# Antibody variants against an Ascaris DUF148 protein

Target, the DUF148 domain-containing protein of Ascaris lumbricoides: MIESLNEAISQSSLSTEAKDAFNHLDEIASDQSQTFGDEMQKIASYMQSLPDETRQEMHEFAVNTIKSAIHNDN

Starting antibody Fv, numbered sequentially along each chain: VH: QVQLVQSGAEVAKPGTSVKLSCKASGYTFIFDFVQWVKQRPGQGLEWIGTIFPYTDRIGYAQKFQGKATLTADKSSKTVYMHLSSLASEDSAVYYCARLDILRSPNGEYWGQGTSVTVSS VL: DIVMTQSHLSMSTSLGDPVSITCKASQDVGNAVAWYQQKPGQSPRRLIYSASNRAIGVPDRFTGSGAGTDFTFTISSVQAEDLAVYYCQQFKGNPFTFGGGTKLEIK

Predicted structure:
Amino acid sequence: MIESLNEAISQSSLSTEAKDAFNHLDEIASDQSQTFGDEMQKIASYMQSLPDETRQEMHEFAVNTIKSAIHNDN
Amino acid sequence: QVQLVQSGAEVAKPGTSVKLSCKASGYTFIFDFVQWVKQRPGQGLEWIGTIFPYTDRIGYAQKFQGKATLTADKSSKTVYMHLSSLASEDSAVYYCARLDILRSPNGEYWGQGTSVTVSS
Amino acid sequence: DIVMTQSHLSMSTSLGDPVSITCKASQDVGNAVAWYQQKPGQSPRRLIYSASNRAIGVPDRFTGSGAGTDFTFTISSVQAEDLAVYYCQQFKGNPFTFGGGTKLEIK
Repeated sequence: MIESLNEAISQSSLSTEAKDAFNHLDEIASDQSQTFGDEMQKIASYMQSLPDETRQEMHEFAVNTIKSAIHNDN
Repeated sequence: QVQLVQSGAEVAKPGTSVKLSCKASGYTFIFDFVQWVKQRPGQGLEWIGTIFPYTDRIGYAQKFQGKATLTADKSSKTVYMHLSSLASEDSAVYYCARLDILRSPNGEYWGQGTSVTVSS
Repeated sequence: DIVMTQSHLSMSTSLGDPVSITCKASQDVGNAVAWYQQKPGQSPRRLIYSASNRAIGVPDRFTGSGAGTDFTFTISSVQAEDLAVYYCQQFKGNPFTFGGGTKLEIK
């Protein structure tokens, strides 16, 4: 999921803010030196710190990318 | 309006398996943490595991490693918990809950619970 | 595992009186603690997050305090509808353990 989404993000017309946010989220999620609880708190705190517009953009992009993959299978 | 709707009650024989579902209503949950919690009759709450659907990152309690398997279907807004090798101690109500560990104006939602009865 | 210990299985109090329920963590969990209320026959409801922050819609008679290993949940003036079991949960370390619960009984 995350690797195929990362390629779509790189090639997308997403704002710089949204691309940076996806990259930062992936950095937190890939850090295995921390507890699952610390990771979860960092992800939640980071998502909360984003402007509403950026979160909305990320959400819509992720939904549309999953939806497009489903249609192609059918 | 966000809701978590859980699948119906299960009655199962020892040694079999069941798959419980938890469906989000109102929007996608891809950036939501979803936890599963066990409660045996007259007992307290016991954490099973948590899934983050965006990355498929899962944390399990060691007690439930090999017993419970969490999965997410992003397109159907559903998370699943598969319970294997059922025994009498698996008889319980199982809750799913959307977690918002930092901000919760309306962020945490619990499903209604699913009763699993393992009868010999 | 981080053990969350609620030392009292039950507590009795009178309407209008204060009550405090404690939860002790076996390791430092910072402020990563939530408190839940479970009324008979219902799903749990979160009242407190991050040790001391009241969730939206939760009456101000419910408060939380503490950090590190020692946490307290307080009802300043107990009401009849507060009859429930109260649980703490930590989110610092896997597994995200609950306390054993404290049943509040109203005399």

All structures and binding outcomes here come from computational prediction, and none was measured in an experiment.

## Light CDR3 and the surrounding loops

The first variant has methionine in place of light Phe96, and predicted binding is essentially unchanged. The ring lies against target Phe36, Gly37 and Met40, while methionine keeps Phe36 and Met40. A flexible hydrophobic side chain apparently serves about as well. The starting design remains the parent sequence, the running best on which each variant is built.

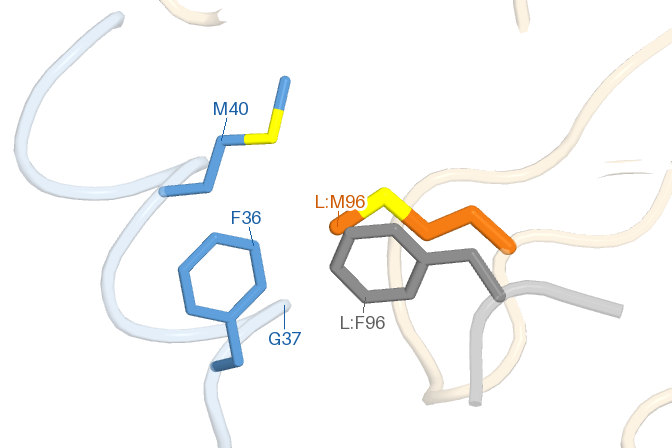
Methionine in place of light Phe96 near target Phe36, Gly37 and Met40, with the old side chain gray, the new one orange and target residues blue. Only one of the repeated predictions is pictured each time, with dashes for its possible hydrogen bonds; the text counts only contacts that most of the models share.

Methionine in place of heavy Phe52, leucine in place of heavy Arg103, lysine in place of light Gly93 and threonine in place of light Phe96 are together predicted to weaken binding. In the parent sequence, Phe52 covers target Ile43, Arg103 meets Gln48, and Gly93 has no stable partner. The variant cannot be placed reliably on the target, though losing both aromatic rings is a plausible cause.

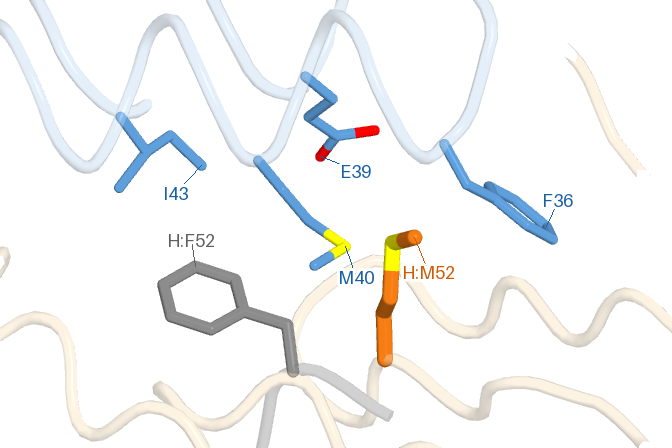
Methionine in place of heavy Phe52, beside target Phe36, Glu39, Met40 and Ile43.

The next variant has methionine in place of heavy Phe33, tryptophan in place of heavy Arg57, asparagine in place of heavy Ile101 and leucine in place of light Phe91. It is predicted to weaken binding greatly, and its orientation is uncertain. The original residues supply a salt bridge to target Glu39 and nonpolar cover for Met40, Ile43 and Ala44. Disturbing all of this at once may be too much.

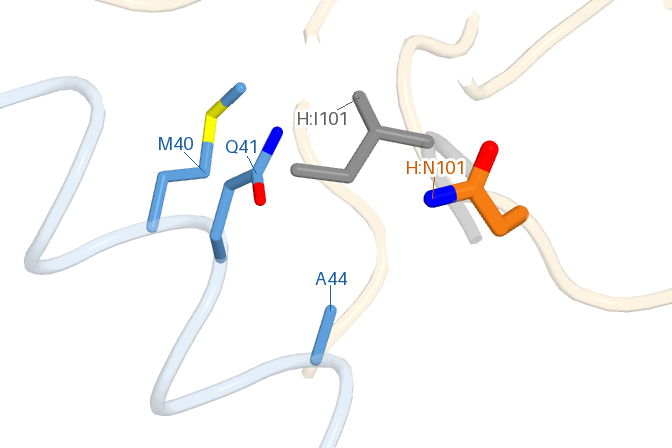
Asparagine in place of heavy Ile101, overlaid on the parent pose near target Met40, Gln41 and Ala44.

Asparagine in place of heavy Arg57, glutamate in place of light Lys92 and tryptophan in place of light Phe96 are predicted to weaken binding. The salt bridge from Arg57 to target Glu39 becomes a hydrogen bond. Lys92 pairs with target Asp38, whereas glutamate brings a like charge beside it. Tryptophan, despite its size, reaches only Met40. Poorer charge matching probably contributes, and the parent sequence stands.

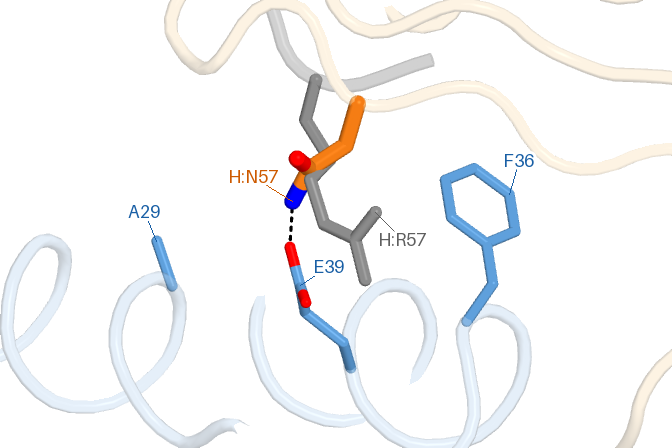
Asparagine in place of heavy Arg57, with target Ala29, Phe36 and Glu39.

## Heavy CDR1 and CDR2

With tryptophan in place of heavy Ile30, leucine in place of heavy Phe31 and glycine in place of light Phe91, binding is predicted to weaken. Phe31 sits among target Phe22, Leu25, Met58, His59 and Ala62, but leucine retains only Phe22. Tryptophan trades target Ala62 for Met1, and glycine gives up Met40. New contacts from heavy Thr28 and Tyr54 apparently cannot offset the lost packing.

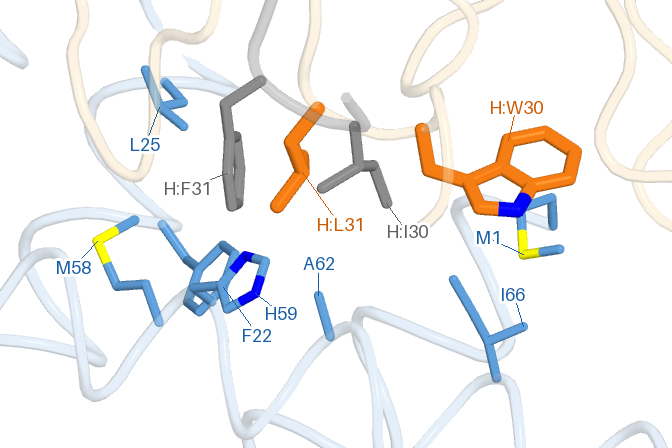
Leucine in place of heavy Phe31 and tryptophan in place of heavy Ile30, among target Phe22, Leu25, Met58, Ala62 and Ile66.

Another variant carries alanine in place of heavy Ile30, glutamine in place of heavy Thr50, methionine in place of heavy Phe52 and glycine in place of light Asn94. It is predicted to weaken binding sharply, with no trustworthy binding geometry. Asn94 has no consistent contact in the parent sequence, but the heavy residues rest against target Ala62, Ile66, Phe36 and Ile43. Smaller, more polar or more flexible replacements may fit these nonpolar surfaces poorly.

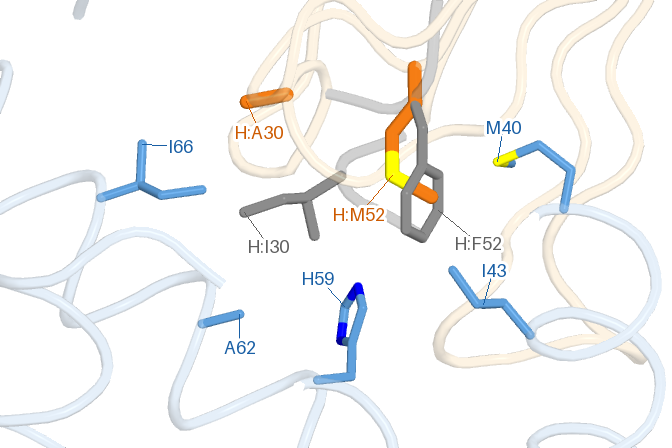
Alanine in place of heavy Ile30 and methionine in place of heavy Phe52, near target Ile43, Ala62 and Ile66.

## Heavy CDR3 and the patch around target Met40

Leucine in place of heavy Gly59, valine in place of heavy Ile101, aspartate in place of heavy Arg103 and threonine in place of light Phe91 are predicted to strengthen binding. Leucine settles against target Phe36, which glycine only grazes. Arg103 lies near the like-charged target Arg55, while aspartate removes that repulsion and hydrogen-bonds to target His59. Valine meets Ile43 instead of Ala44, and threonine loses Met40. Heavy Asn106 and light Asn31 gain hydrogen bonds to target Gln48 and Gln41, respectively. Credit cannot be divided among the mutations, and all enter the parent sequence.

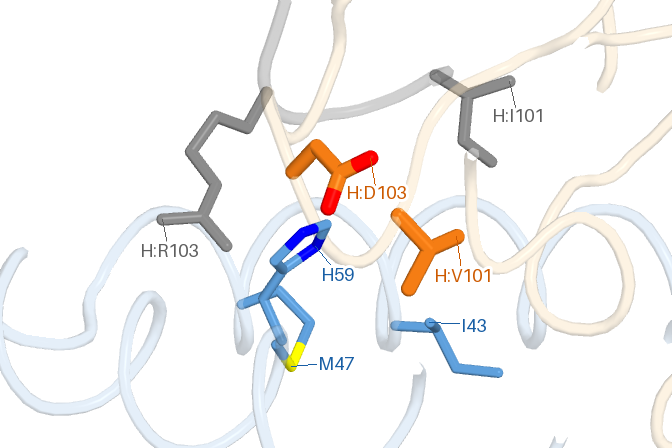
Valine in place of heavy Ile101 and aspartate in place of heavy Arg103 near target Ile43, Met47 and His59, with the earlier antibody overlaid on the new pose.

Glutamate in place of heavy Phe33, on its own, is predicted to weaken binding severely. The ring contacts target Phe36, Met40 and Ile43, and the variant yields no dependable complex. Burying a carboxylate in this hydrophobic patch, close to target Glu39, is probably very costly.

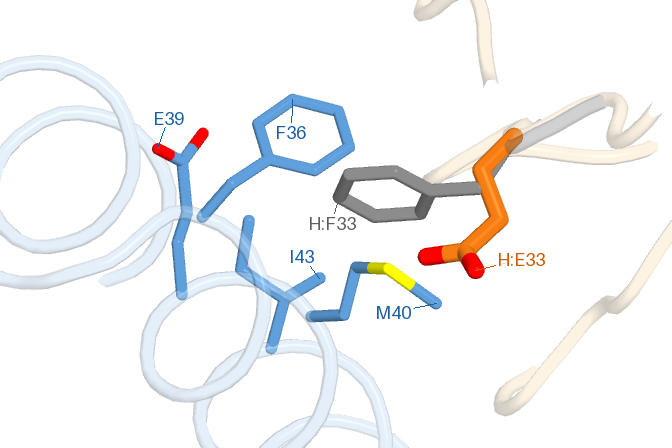
Glutamate in place of heavy Phe33, overlaid on the parent pose with target Phe36, Glu39, Met40 and Ile43.

Weaker binding is predicted for histidine in place of heavy Arg57, glutamate in place of heavy Val101 and histidine in place of light Lys92. His57 keeps target Phe36 and hydrogen-bonds to Glu39, but the salt bridges to Glu39 and Asp38 both disappear. Glutamate loses valine's contact with Ile43, and the antibody shifts. Mostly neutral histidine seems a poor substitute for a full positive charge here.

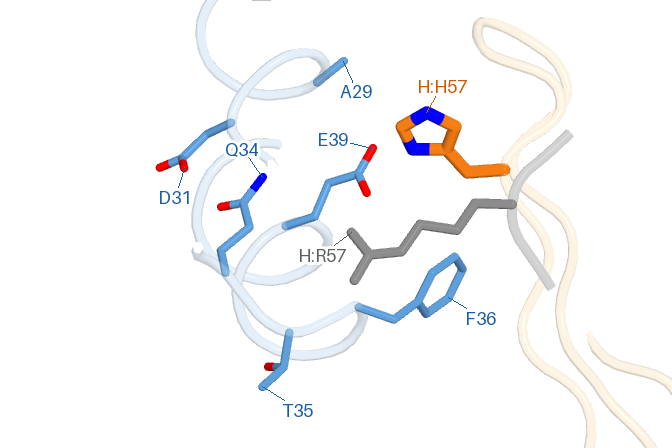
Histidine in place of heavy Arg57, near target Ala29, Gln34, Phe36 and Glu39.

Lysine in place of heavy Thr50, aspartate in place of heavy Leu99 and isoleucine in place of heavy Leu102 are predicted to weaken binding greatly. In the parent sequence, Thr50 meets target Phe36, Leu99 brushes Met40, and Leu102 lies against Met58 and His59. The variant's placement is unresolved, but new charges beside nonpolar residues are a likely liability.

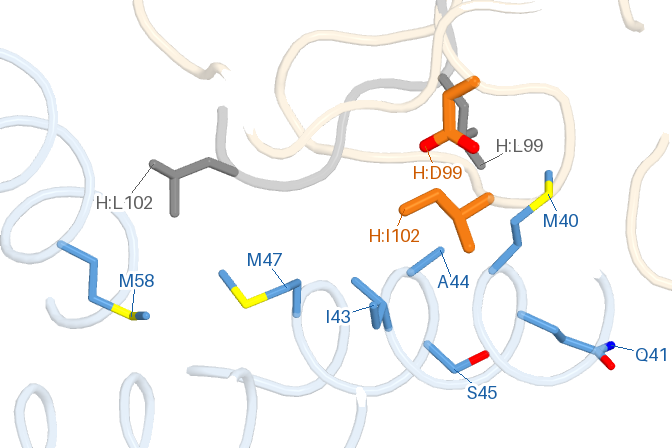
Isoleucine in place of heavy Leu102 and aspartate in place of heavy Leu99, overlaid on the parent pose near target Met40, Ile43, Met47 and Met58.

Arginine in place of heavy Asp103, glycine in place of light Tyr49 and leucine in place of light Phe96 are predicted to weaken binding. Hydrogen bonds from Asp103 to target His59 and from the framework Tyr49 to target Gln48 vanish. Leucine holds none of the contacts of Phe96, and heavy Pro105 and Asn106 also lose partners. The cost may be spread across both chains, and the parent sequence is kept.

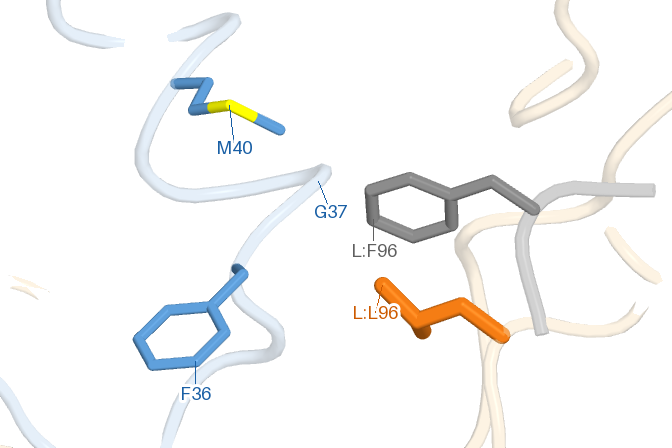
Leucine in place of light Phe96, beside target Phe36, Gly37 and Met40.

## Light-chain loop positions

Glutamate in place of light Pro95 is predicted to strengthen binding. Neither residue makes lasting contact with the target, so local contacts do not explain this. The antibody repositions: heavy Thr28, Ile30 and Phe31 gain target His59, Ala62 and Met47, respectively, while contacts with Met1 and Leu5 and between heavy Phe52 and target Phe36 lapse. Removing proline's backbone constraint may let the loop settle differently. Glu95 joins the parent sequence.

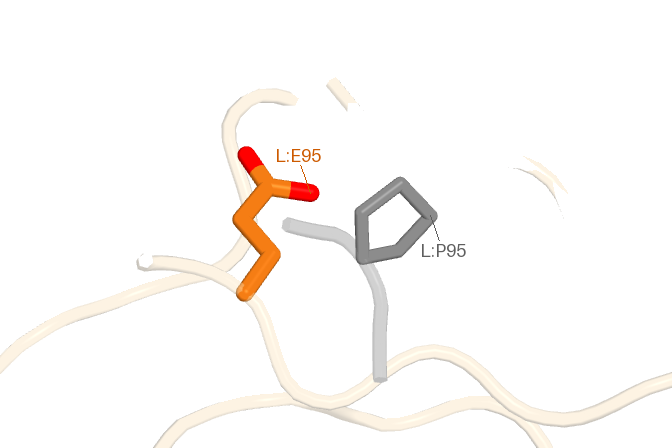
Glutamate in place of light Pro95, with no target residue near enough to draw.

Asparagine in place of light Ala32 leaves predicted binding about the same. Alanine stays clear of the target, and asparagine only skims target Gln41, seemingly too lightly to matter. Alanine is retained.

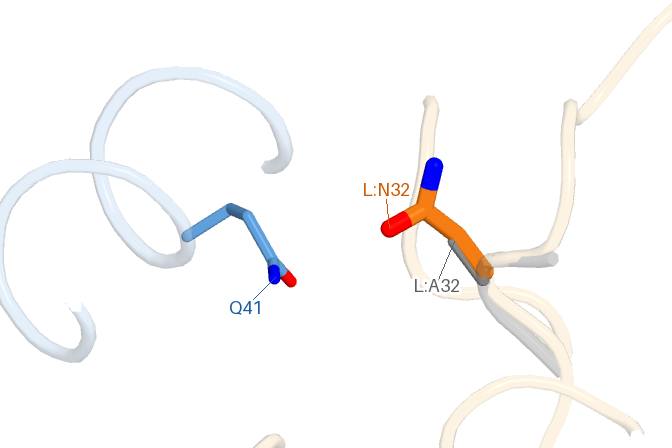
Asparagine in place of light Ala32, near target Gln41.

## The heavy-chain aromatic residues

This variant combines leucine in place of heavy Tyr54, tyrosine in place of heavy Arg57, isoleucine in place of light Asn94 and tyrosine in place of light Phe96. It is predicted to weaken binding drastically and has no reliable docked arrangement. Tyr54 normally contacts target Leu5, Phe22 and Leu25 while hydrogen-bonding to Asp26, and Asn94 now bonds to the backbone of target Phe36. Their replacements cannot make those side-chain bonds, nor can tyrosine form the Glu39 salt bridge, which may explain the decline.

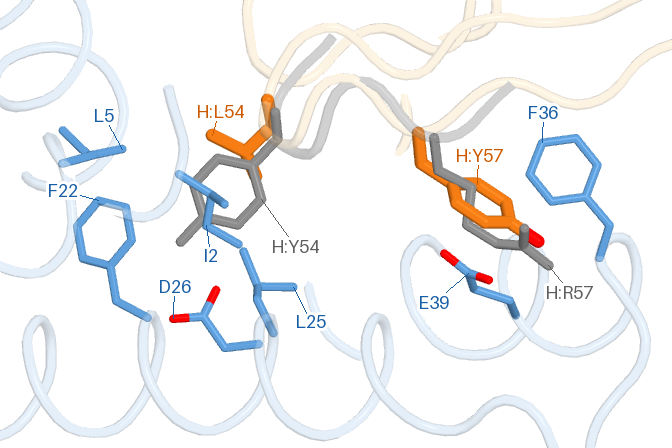
Leucine in place of heavy Tyr54 and tyrosine in place of heavy Arg57, overlaid on the parent pose near target Phe22, Leu25, Asp26 and Glu39.

Serine in place of heavy Thr28, tyrosine in place of heavy Phe33 and isoleucine in place of heavy Leu59 are predicted to strengthen binding. Tyrosine preserves the ring's contacts with target Phe36, Met40 and Ile43 and adds a hydrogen bond to Glu39. Position 28 exchanges packing against target His59 for a backbone hydrogen bond, and isoleucine stays on Phe36. The new polar bonds plausibly help, and all these mutations pass into the parent sequence.

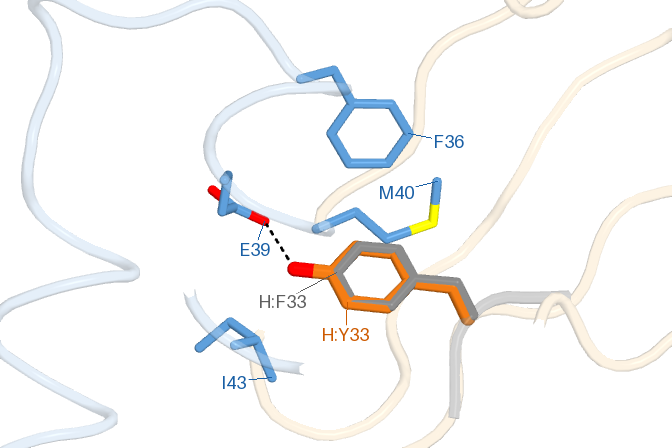
Tyrosine in place of heavy Phe33, with target Phe36, Glu39, Met40 and Ile43.

Phenylalanine in place of heavy Tyr33, leucine in place of heavy Val101 and asparagine in place of light Ala32 are predicted to weaken binding. The hydroxyl's bond to target Glu39 goes, and position 101 moves from target Met40 and Gln41 to Ala44 and Met47. Heavy Leu99 loses Met40, and heavy Leu102 changes partners. Since Asn32 alone made little difference earlier, the heavy mutations are the likelier cause. The parent sequence is unchanged.

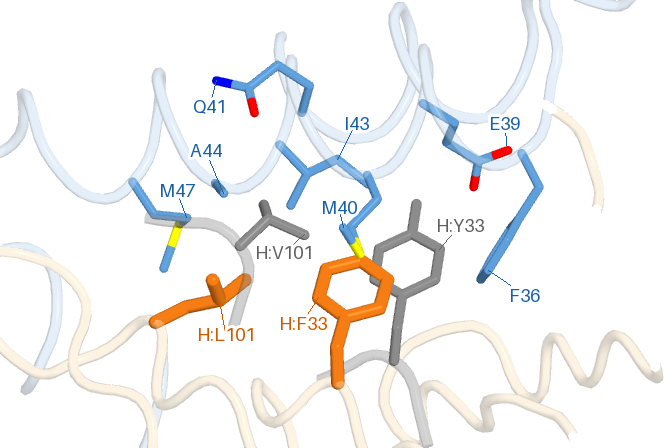
Phenylalanine in place of heavy Tyr33 and leucine in place of heavy Val101, near target Glu39, Met40, Gln41, Ala44 and Met47.

## The whole interface

The best design carries heavy Ser28, Tyr33, Ile59, Val101 and Asp103 with light Thr91 and Glu95. It is predicted to bind far more strongly than the starting antibody, with a confidently modelled interface.

Final sequence: VH: QVQLVQSGAEVAKPGTSVKLSCKASGYSFIFDYVQWVKQRPGQGLEWIGTIFPYTDRIIYAQKFQGKATLTADKSSKTVYMHLSSLASEDSAVYYCARLDVLDSPNGEYWGQGTSVTVSS VL: DIVMTQSHLSMSTSLGDPVSITCKASQDVGNAVAWYQQKPGQSPRRLIYSASNRAIGVPDRFTGSGAGTDFTFTISSVQAEDLAVYYCQQTKGNEFTFGGGTKLEIK

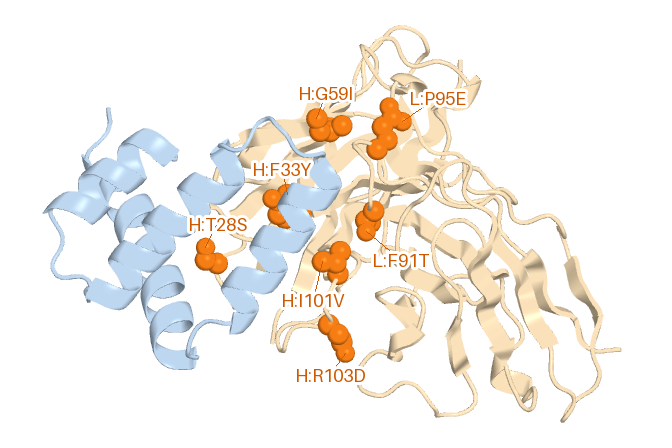
The final complex, with the target pale blue, the antibody pale orange and side chains that differ from the start as orange spheres.

The predictions favor hydrophobic cover over two regions of the target's helices. Around target Phe36, Met40 and Ile43, they favor aromatic rings at heavy 33 and 52, a branched aliphatic residue at heavy 59, and phenylalanine or methionine at light 96. From target Phe22 and Leu25 across to Ala62 and Ile66, they favor heavy Ile30, Phe31 and Tyr54.

At the edges, they favor partners for the target's acids: heavy Arg57 and Tyr33 for Glu39, light Lys92 for Asp38, and heavy Tyr54 for Asp26. They also favor glutamate over proline at light 95, apparently through an indirect effect.

The clearest thing to avoid is a negative charge at heavy 33. Combined mutations also argue, less directly, against charges at heavy 50, 99 and 101, shrinking heavy Phe31, removing either salt bridge, and arginine at heavy 103 near target Arg55.